# Mutating an antibody Fv against a BON domain-containing protein

The starting design is an antibody Fv that reaches a helix, loop and strand of its target mainly through the heavy chain. The target is a BON domain-containing protein from Salinibacterium hongtaonis, possibly a single domain of it. All structures and binding effects here are computed and would need experiments to confirm them.

Target: MIDRGVERDSIVTSPLFEIVIKGTLSDPVAALLEGFRVTEVASGWTHLVGPIPDQARLQGILSVFSYLNIELVSVNPVTHP

Starting design: VH: QVQLVQSGAEVKKPGSSVKVSCKASGGSILAGRISWVRQAPGQGLEWMGWIYPLLGTTNYAQKFQGRVIITADESSNTAYMELNSLKSEDTAVYYCAKERPYNSSEKVITKGNAFGIWGQGTMVTVSS VL: DIVLTQTPLSLPVSLGDQASISCRSSQSVLDNFGINLFHWYLQKPGQSPKLLIYKASNRYSGVPDRFSGSGSGTDFTLKISRVEAEDLGVYFCSQTDYDARTTFGAGTKLELK

Computed backbone of the complex, before any changes:
């Protein structure tokens, strides 16, 4: 399957998570979270929603946040209506 | 505000290797991908590959697969491009380039991004 | 492989002219969010390329408002409303794919008549 397999299979998506961090989105963190949408920037917090396909990806994100001293507020799966 | 400064010009013999450095200042090498792009004399721009230093991943153009090695060293804030088995057609100016900074007015962090910051270029001449 | 075809390859102008450069992609450059992963660069003689327009229509920092980009999907246009001497050089269109792999058009040389 080609690099465009994601496009052809766009209806097949990774589980979505909401990530909330304190502060604004810095360049290293933005680069880490490609494919995320910024849903809210309020009260000194940044809310993002995006795909986290598996636990290894989540662990990788958390490790990088720790390395960069990013203050994580929450990580929650996005629940469906 | 991020600046990229590359190593100086090099003259190489066919069959040898070259390693060009690209040092970032005013920002971290970890911020997004660093690409290498070359331009043969009188020719257009040719993308060679990228490194994503934060994740330690690379992606190479098929033409250069097996000959190019792109690395990054966080402690020196420097990326490197090594091209092996040099031929005369590898004579070119080699640029490093970084993706433009994230703009908070953007609601989606896209996977593809434009090159907002370019090094000054490194001339590599391959001749007998 | 996405191929970008620029027209014209050479565009002679007088200062103050309006200039228009086209780029056509062999495949759509829209991503899953409807964003065109398509960009324009200017390379002045003896210099590195510089970003002008990103994501089809957004002027990069420091780019004068006489530059505008338009188009979507496969057909893109860069316009210069009044050409100035500092605008001369080679214009490259570019796309990036989902793997952040990049291709460039062959370039359009904007030069004095």

Numbering is sequential along each chain rather than by an antibody scheme. In CDR-H3, heavy-chain I109 rests against target L25, A30, L33 and E34, while its backbone and that of heavy-chain K107 hydrogen-bond to the target's main chain. Target E34 forms a salt bridge with heavy-chain R33 but also lies near the like charge of heavy-chain E99. CDR-H2 meets the helices bearing target A31 and V64, and heavy-chain framework residue E74 hydrogen-bonds to target Y67.

Each trial mutates the template, the best design so far.

## Trial 1: light-chain F33Y

Light-chain F33 lies against target G35. With tyrosine there, the design scores level with the template, which stays. The ring keeps its contact and adds a hydrogen bond to the G35 backbone, perhaps only replacing one that water would supply.

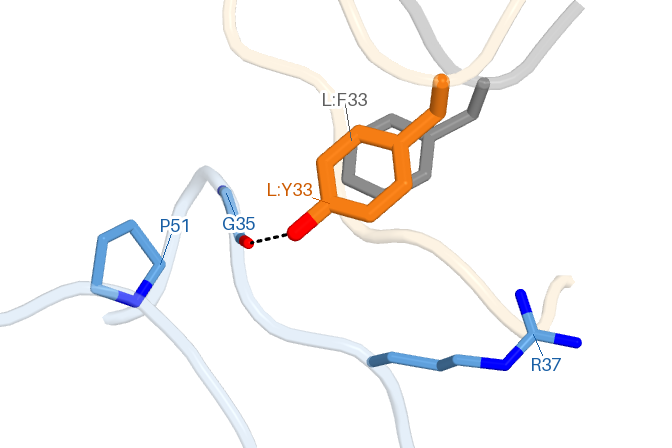
Light-chain F33Y near target G35, R37 and P51, with the old side chain gray, the new one orange and target residues blue. Each close-up shows one of several predicted models, with close polar atoms joined by dashes; the description keeps to bonds found in a majority of the models.

## Trial 2: heavy-chain A31E/Y102L

Heavy-chain A31 touches target D27 and P28, while Y102 covers target L25 and A30 and hydrogen-bonds to D27 through its backbone. The pair scores below the template and cannot be placed reliably. A glutamate beside target D27 could be repelled, though either mutation may be responsible.

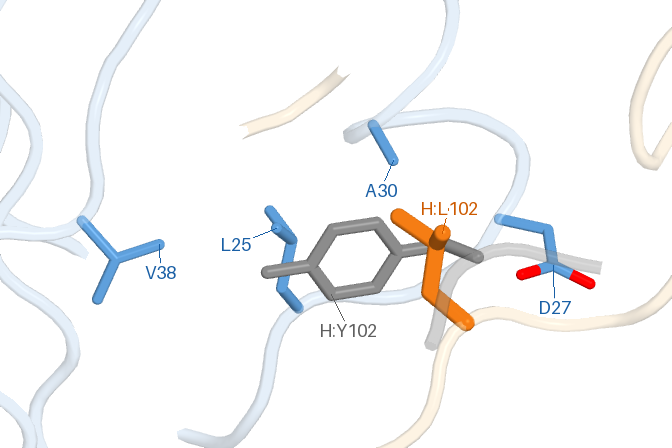
Heavy-chain Y102L with target L25, D27, A30 and V38.

## Trial 3: heavy-chain I109F/light-chain F33D

Heavy-chain I109 occupies the largely hydrophobic patch around target L33, and light-chain F33 covers target G35. This variant falls below the template, with its binding mode unresolved. Phenylalanine may crowd the patch, and aspartate gives up a flat contact surface.

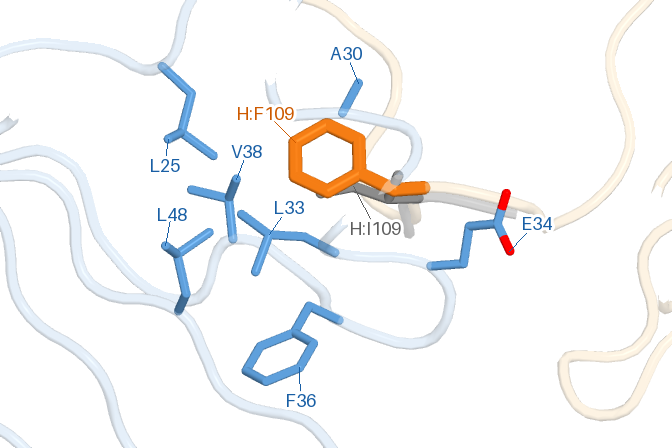
Heavy-chain I109F among target L25, A30, L33, E34 and F36.

## Trial 4: heavy-chain I109F/light-chain N32H

The same heavy-chain mutation now accompanies a change at light-chain N32, which only grazes target E7. Again the result scores below the template, without a dependable structure. Suspicion falls on the shared phenylalanine, whose rigid ring may fit poorly, but it is never tested alone.

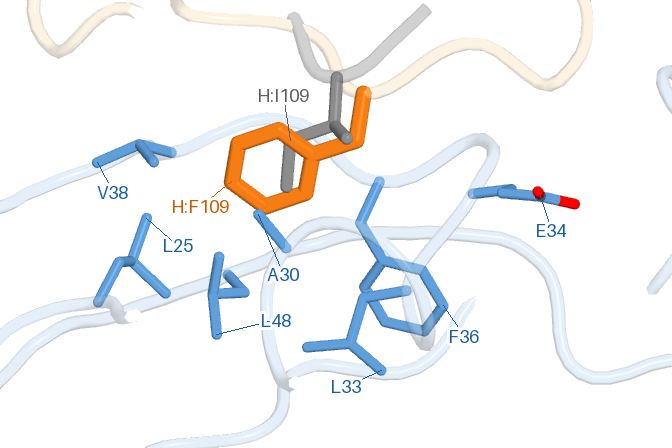
Heavy-chain I109F beside target L25, L33, F36, V38 and L48.

## Trial 5: heavy-chain K107Y/light-chain D99N

Heavy-chain K107 pairs backbone to backbone with target V38; light-chain D99 has no lasting target contact. The combination scores below the template, and its placement is uncertain. Tyrosine could in principle make the same backbone bond, so the contacts leave the loss unexplained.

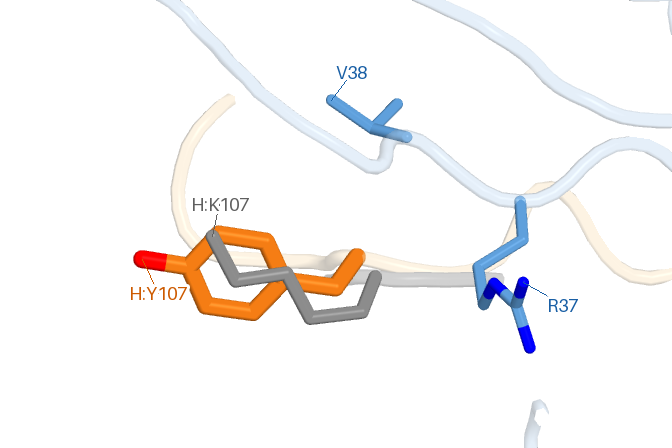
Heavy-chain K107Y beside target R37 and V38.

## Trial 6: heavy-chain Y102P/K111S

Heavy-chain Y102 makes its backbone bond to target D27, and K111 leans on target E34. Replacing both puts the design below the template, with no trustworthy complex. Proline lacks an amide hydrogen and constrains the loop, while serine removes a positive charge near E34; either could hurt.

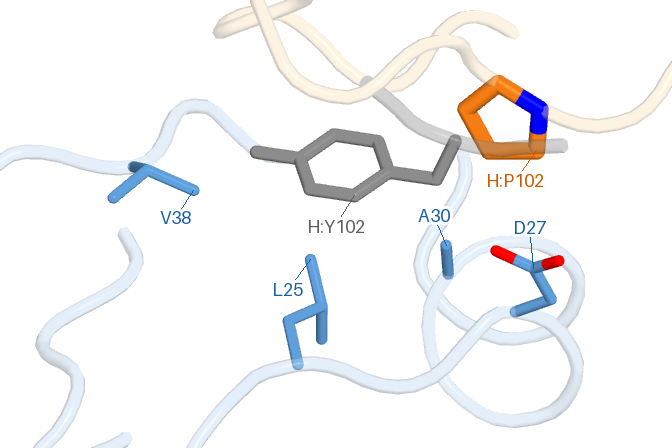
Heavy-chain Y102P with target L25, D27, A30 and V38.

## Trial 7: heavy-chain Y52T/Y102S/light-chain Y98R

Heavy-chain Y52 touches target A31 and hydrogen-bonds to the backbone of A31 and L32. Heavy-chain Y102 covers target L25 and A30, while light-chain Y98 makes no stable contact. The triple scores below the template and finds no clear position. Both short replacements probably struggle to reach the helix.

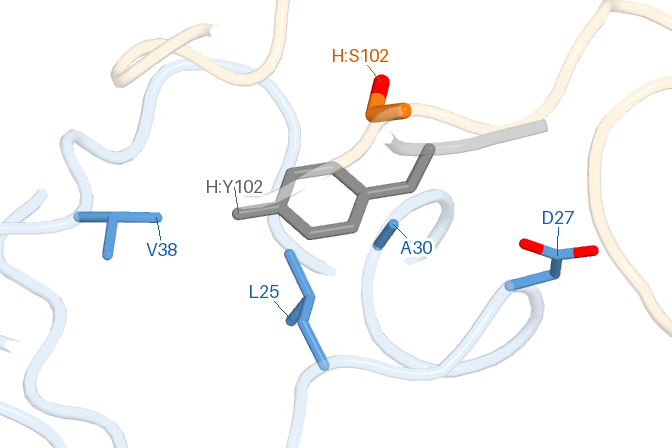
Heavy-chain Y102S near target L25, D27, A30 and V38.

## Trial 8: heavy-chain P101H/light-chain Y98F

Heavy-chain P101 just brushes target D27, and light-chain Y98 has no regular partner on the target. The pair scores above the template and replaces it.

H101 now lies against D27 and hydrogen-bonds to it, while F98 stays uninvolved. Heavy-chain Y52 shifts a backbone-directed hydrogen bond from target L32 to P28 and leans on L32, and heavy-chain L55 reaches target V64. Giving the aspartate a polar partner is the likeliest benefit, though neither mutation is isolated.

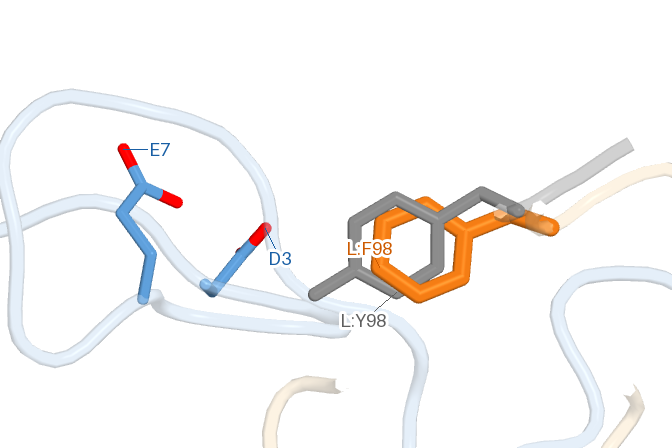
Light-chain Y98F with target D3 and E7.

## Trial 9: heavy-chain I109L

Heavy-chain I109 contacts target L25, A30, L33 and E34, with backbone bonds to G35 and F36. Leucine alone lifts the score above the template and is carried forward.

It keeps those bonds and trades contact with E34 for F36. Branching farther from the backbone apparently suits this hydrophobic patch. The gain comes even as the previous shifts of heavy-chain Y52 and L55 reverse.

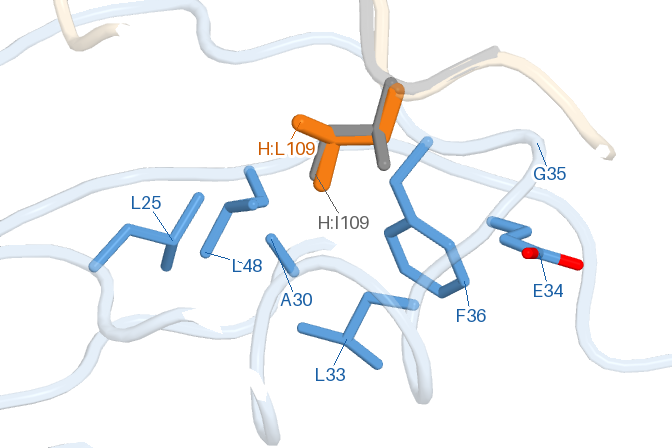
Heavy-chain I109L among target L25, A30, L33, E34 and F36.

## Trial 10: heavy-chain R33D/G112H

Heavy-chain R33 forms the salt bridge with target E34, which G112 barely reaches. This design scores far below the template and has no reliable docking. Aspartate would turn attraction into repulsion beside the already acidic heavy-chain E99, and histidine may crowd the loop.

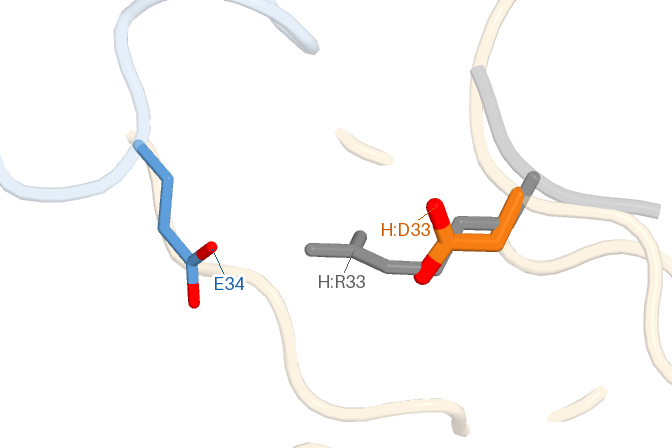
Heavy-chain R33D with target E34.

## Trial 11: heavy-chain R33H/Y52S/Y102L

These heavy-chain positions supply the salt bridge to target E34 and the rings against target A31 and A30. The score drops far below the template, leaving the arrangement in doubt. Shorter, mostly neutral histidine is probably a poor stand-in for arginine, but losing both tyrosines confounds the reading.

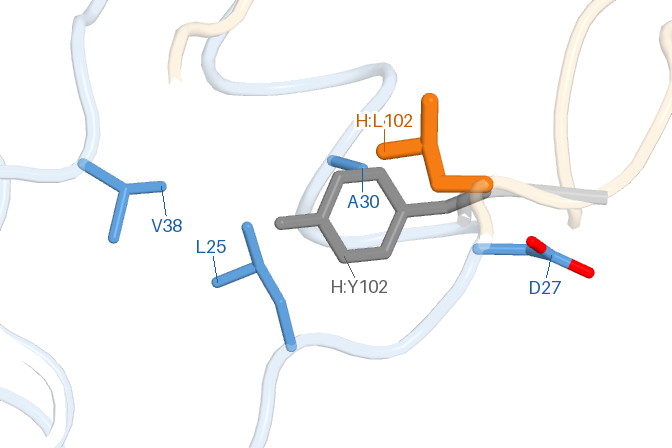
Heavy-chain Y102L, overlaid on the template's pose, with target L25, D27, A30 and V38.

## Trial 12: heavy-chain Y102S/L109K

Heavy-chain Y102 and L109 both touch target L25 and A30, and L109 extends to L33 and F36. The variant lands far below the template, with no convincing pose. Burying lysine among these hydrophobic residues would be costly, and serine offers little compensation.

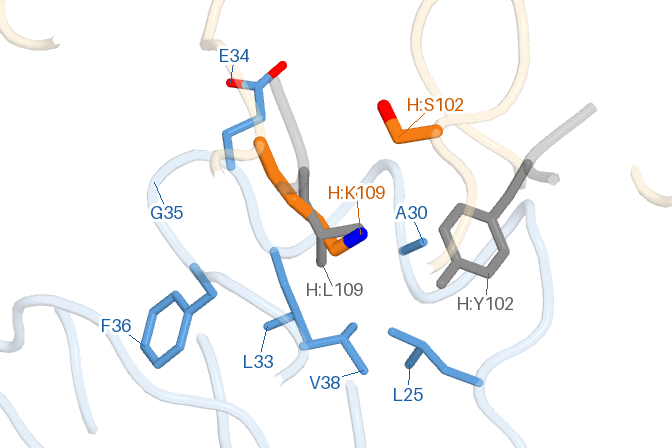
Heavy-chain Y102S/L109K with target L25, A30, L33, F36 and V38.

## Trial 13: heavy-chain L30I/light-chain F98K

Heavy-chain L30 rests on target Y67, while light-chain F98 has no persistent contact. Together the mutations score above the template and are kept. I30 only skims target Y67 and L68, and K98 finds no steady partner, so the contacts do not explain the gain.

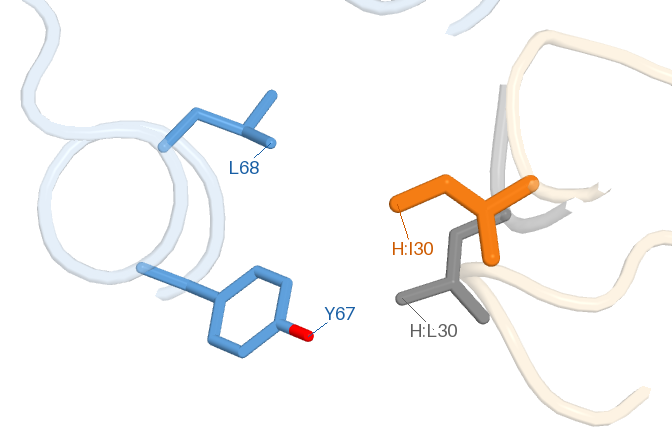
Heavy-chain L30I beside target Y67 and L68.

## Trial 14: heavy-chain Y102R/T110S/light-chain A100P

Heavy-chain Y102 still covers target L25 and A30, heavy-chain T110 grazes target E34, and light-chain A100 makes no consistent contact. The triple scores above the template and takes its place.

R102 gives up the ring's contacts, keeps the backbone bond to target D27 and forms a salt bridge with E34, which S110 and P100 touch only lightly. Heavy-chain Y52 moves its hydrogen bonding from the target's A31 and L32 backbone to P28 and rests on L32, while heavy-chain L54 gains target L68. The salt bridge plausibly helps, although credit is shared. Arginine has a reach and charge that the leucine, proline and serine tried here lack.

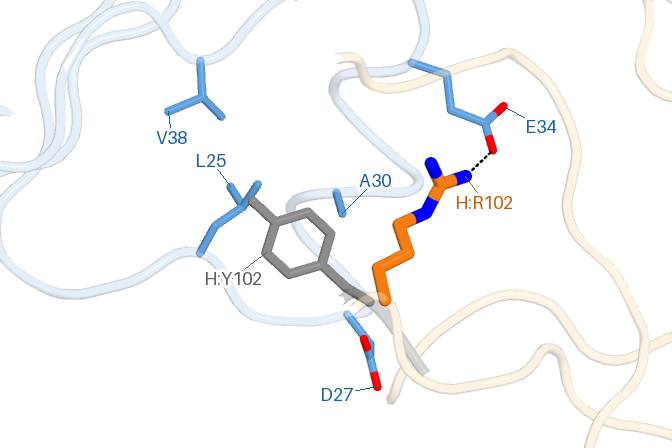
Heavy-chain Y102R with target L25, D27, A30 and E34.

## Trial 15: heavy-chain S110V/G112S/light-chain F33V

Heavy-chain S110 brushes target E34, G112 now hydrogen-bonds to E34 through its backbone, and light-chain F33 covers target G35. The result scores far below the template.

V110 remains marginal, S112 loses the hydrogen bond and V33 loses its hold on G35. Heavy-chain Y52 also lets go of target L32, as does L55 of G60 and V64. The loop may need glycine's flexibility, and valine seems too short to replace the ring.

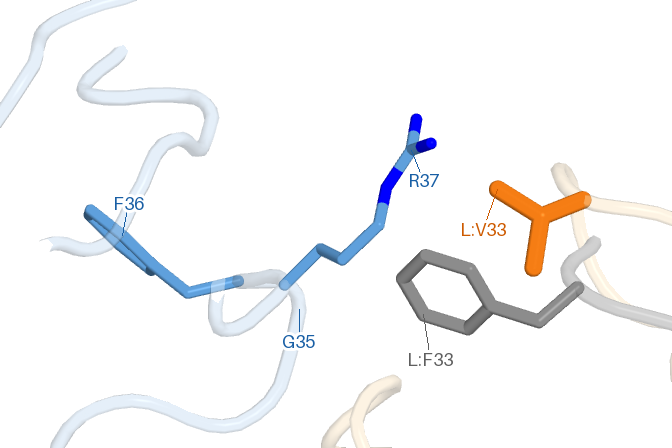
Light-chain F33V near target G35, F36 and R37.

## Trial 16: heavy-chain G112R/light-chain F33Q

Heavy-chain G112 and light-chain F33 meet target E34 and G35, respectively. Changing both sends the score far below the template, and the complex is poorly defined. Arginine's charge should suit E34, so lack of room, the lost ring or both seem likelier causes.

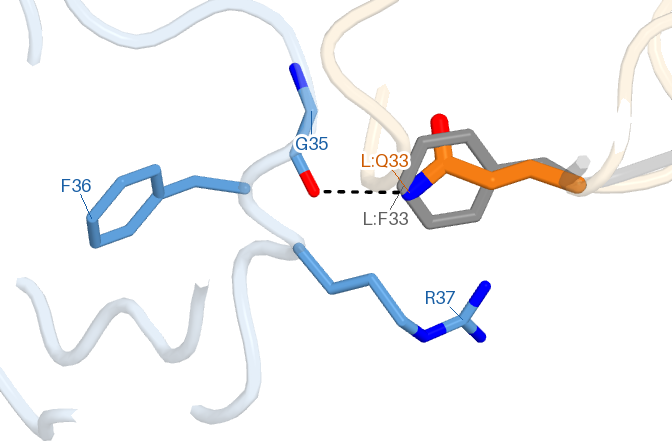
Light-chain F33Q near target G35, F36 and R37.

## Trial 17: heavy-chain L109P/light-chain P100V

Heavy-chain L109 fills the hydrophobic patch and bonds to the backbone of target G35 and F36; light-chain P100 skims target E34. This pair scores far below the template, with no assured placement. Proline at 109 cannot donate a backbone hydrogen bond and has less reach, making it the likelier cause.

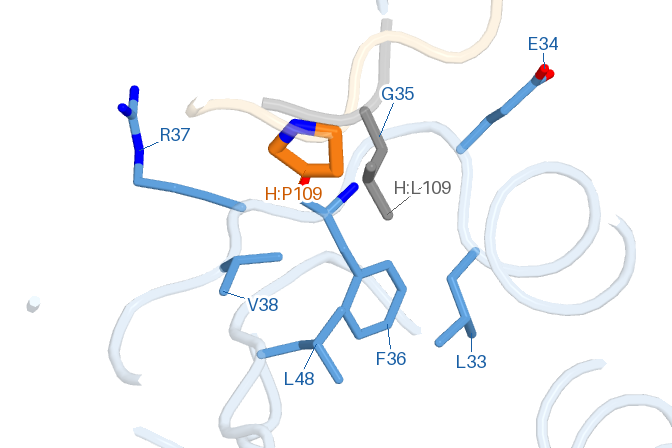
Heavy-chain L109P, overlaid on the template's pose, with target L33, G35, F36 and V38.

## What this target wants from a binder

The best design comes from trial 14 and scores far above the start, with a confidently predicted interface. It carries heavy-chain L30I/P101H/Y102R/I109L/T110S and light-chain Y98K/A100P.

Final design: VH: QVQLVQSGAEVKKPGSSVKVSCKASGGSIIAGRISWVRQAPGQGLEWMGWIYPLLGTTNYAQKFQGRVIITADESSNTAYMELNSLKSEDTAVYYCAKERHRNSSEKVLSKGNAFGIWGQGTMVTVSS VL: DIVLTQTPLSLPVSLGDQASISCRSSQSVLDNFGINLFHWYLQKPGQSPKLLIYKASNRYSGVPDRFSGSGSGTDFTLKISRVEAEDLGVYFCSQTDKDPRTTFGAGTKLELK

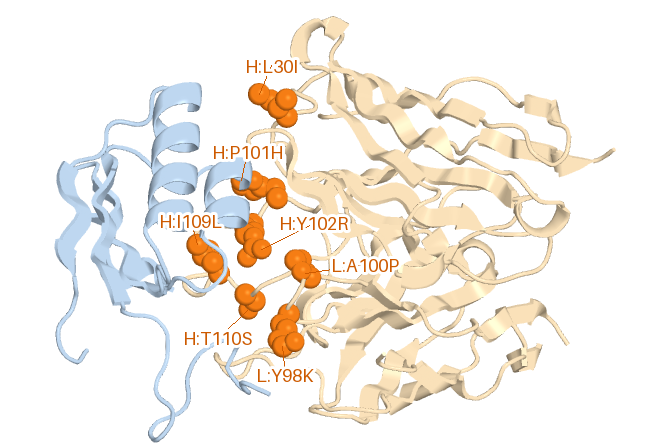
The final complex, with the target pale blue, the binder pale orange and side chains that differ from the start as orange spheres.

The predictions favor leucine at heavy-chain 109, against target L25, A30, L33 and F36, with the backbones of heavy-chain 107 and 109 paired to the target's main chain. They favor arginines at heavy-chain 33 and 102 for target E34, glycine at heavy-chain 112, and histidine at heavy-chain 101 for target D27. Heavy-chain Y52, L54 and L55 cover the helices in the model, and light-chain 33 takes either phenylalanine or tyrosine over target G35.

The predictions argue against acids near target D27 or E34, a ring, charge or proline at heavy-chain 109, and nonaromatic residues at light-chain 33. Most of these preferences rest on combined mutations; only I109L is a predicted gain shown on its own.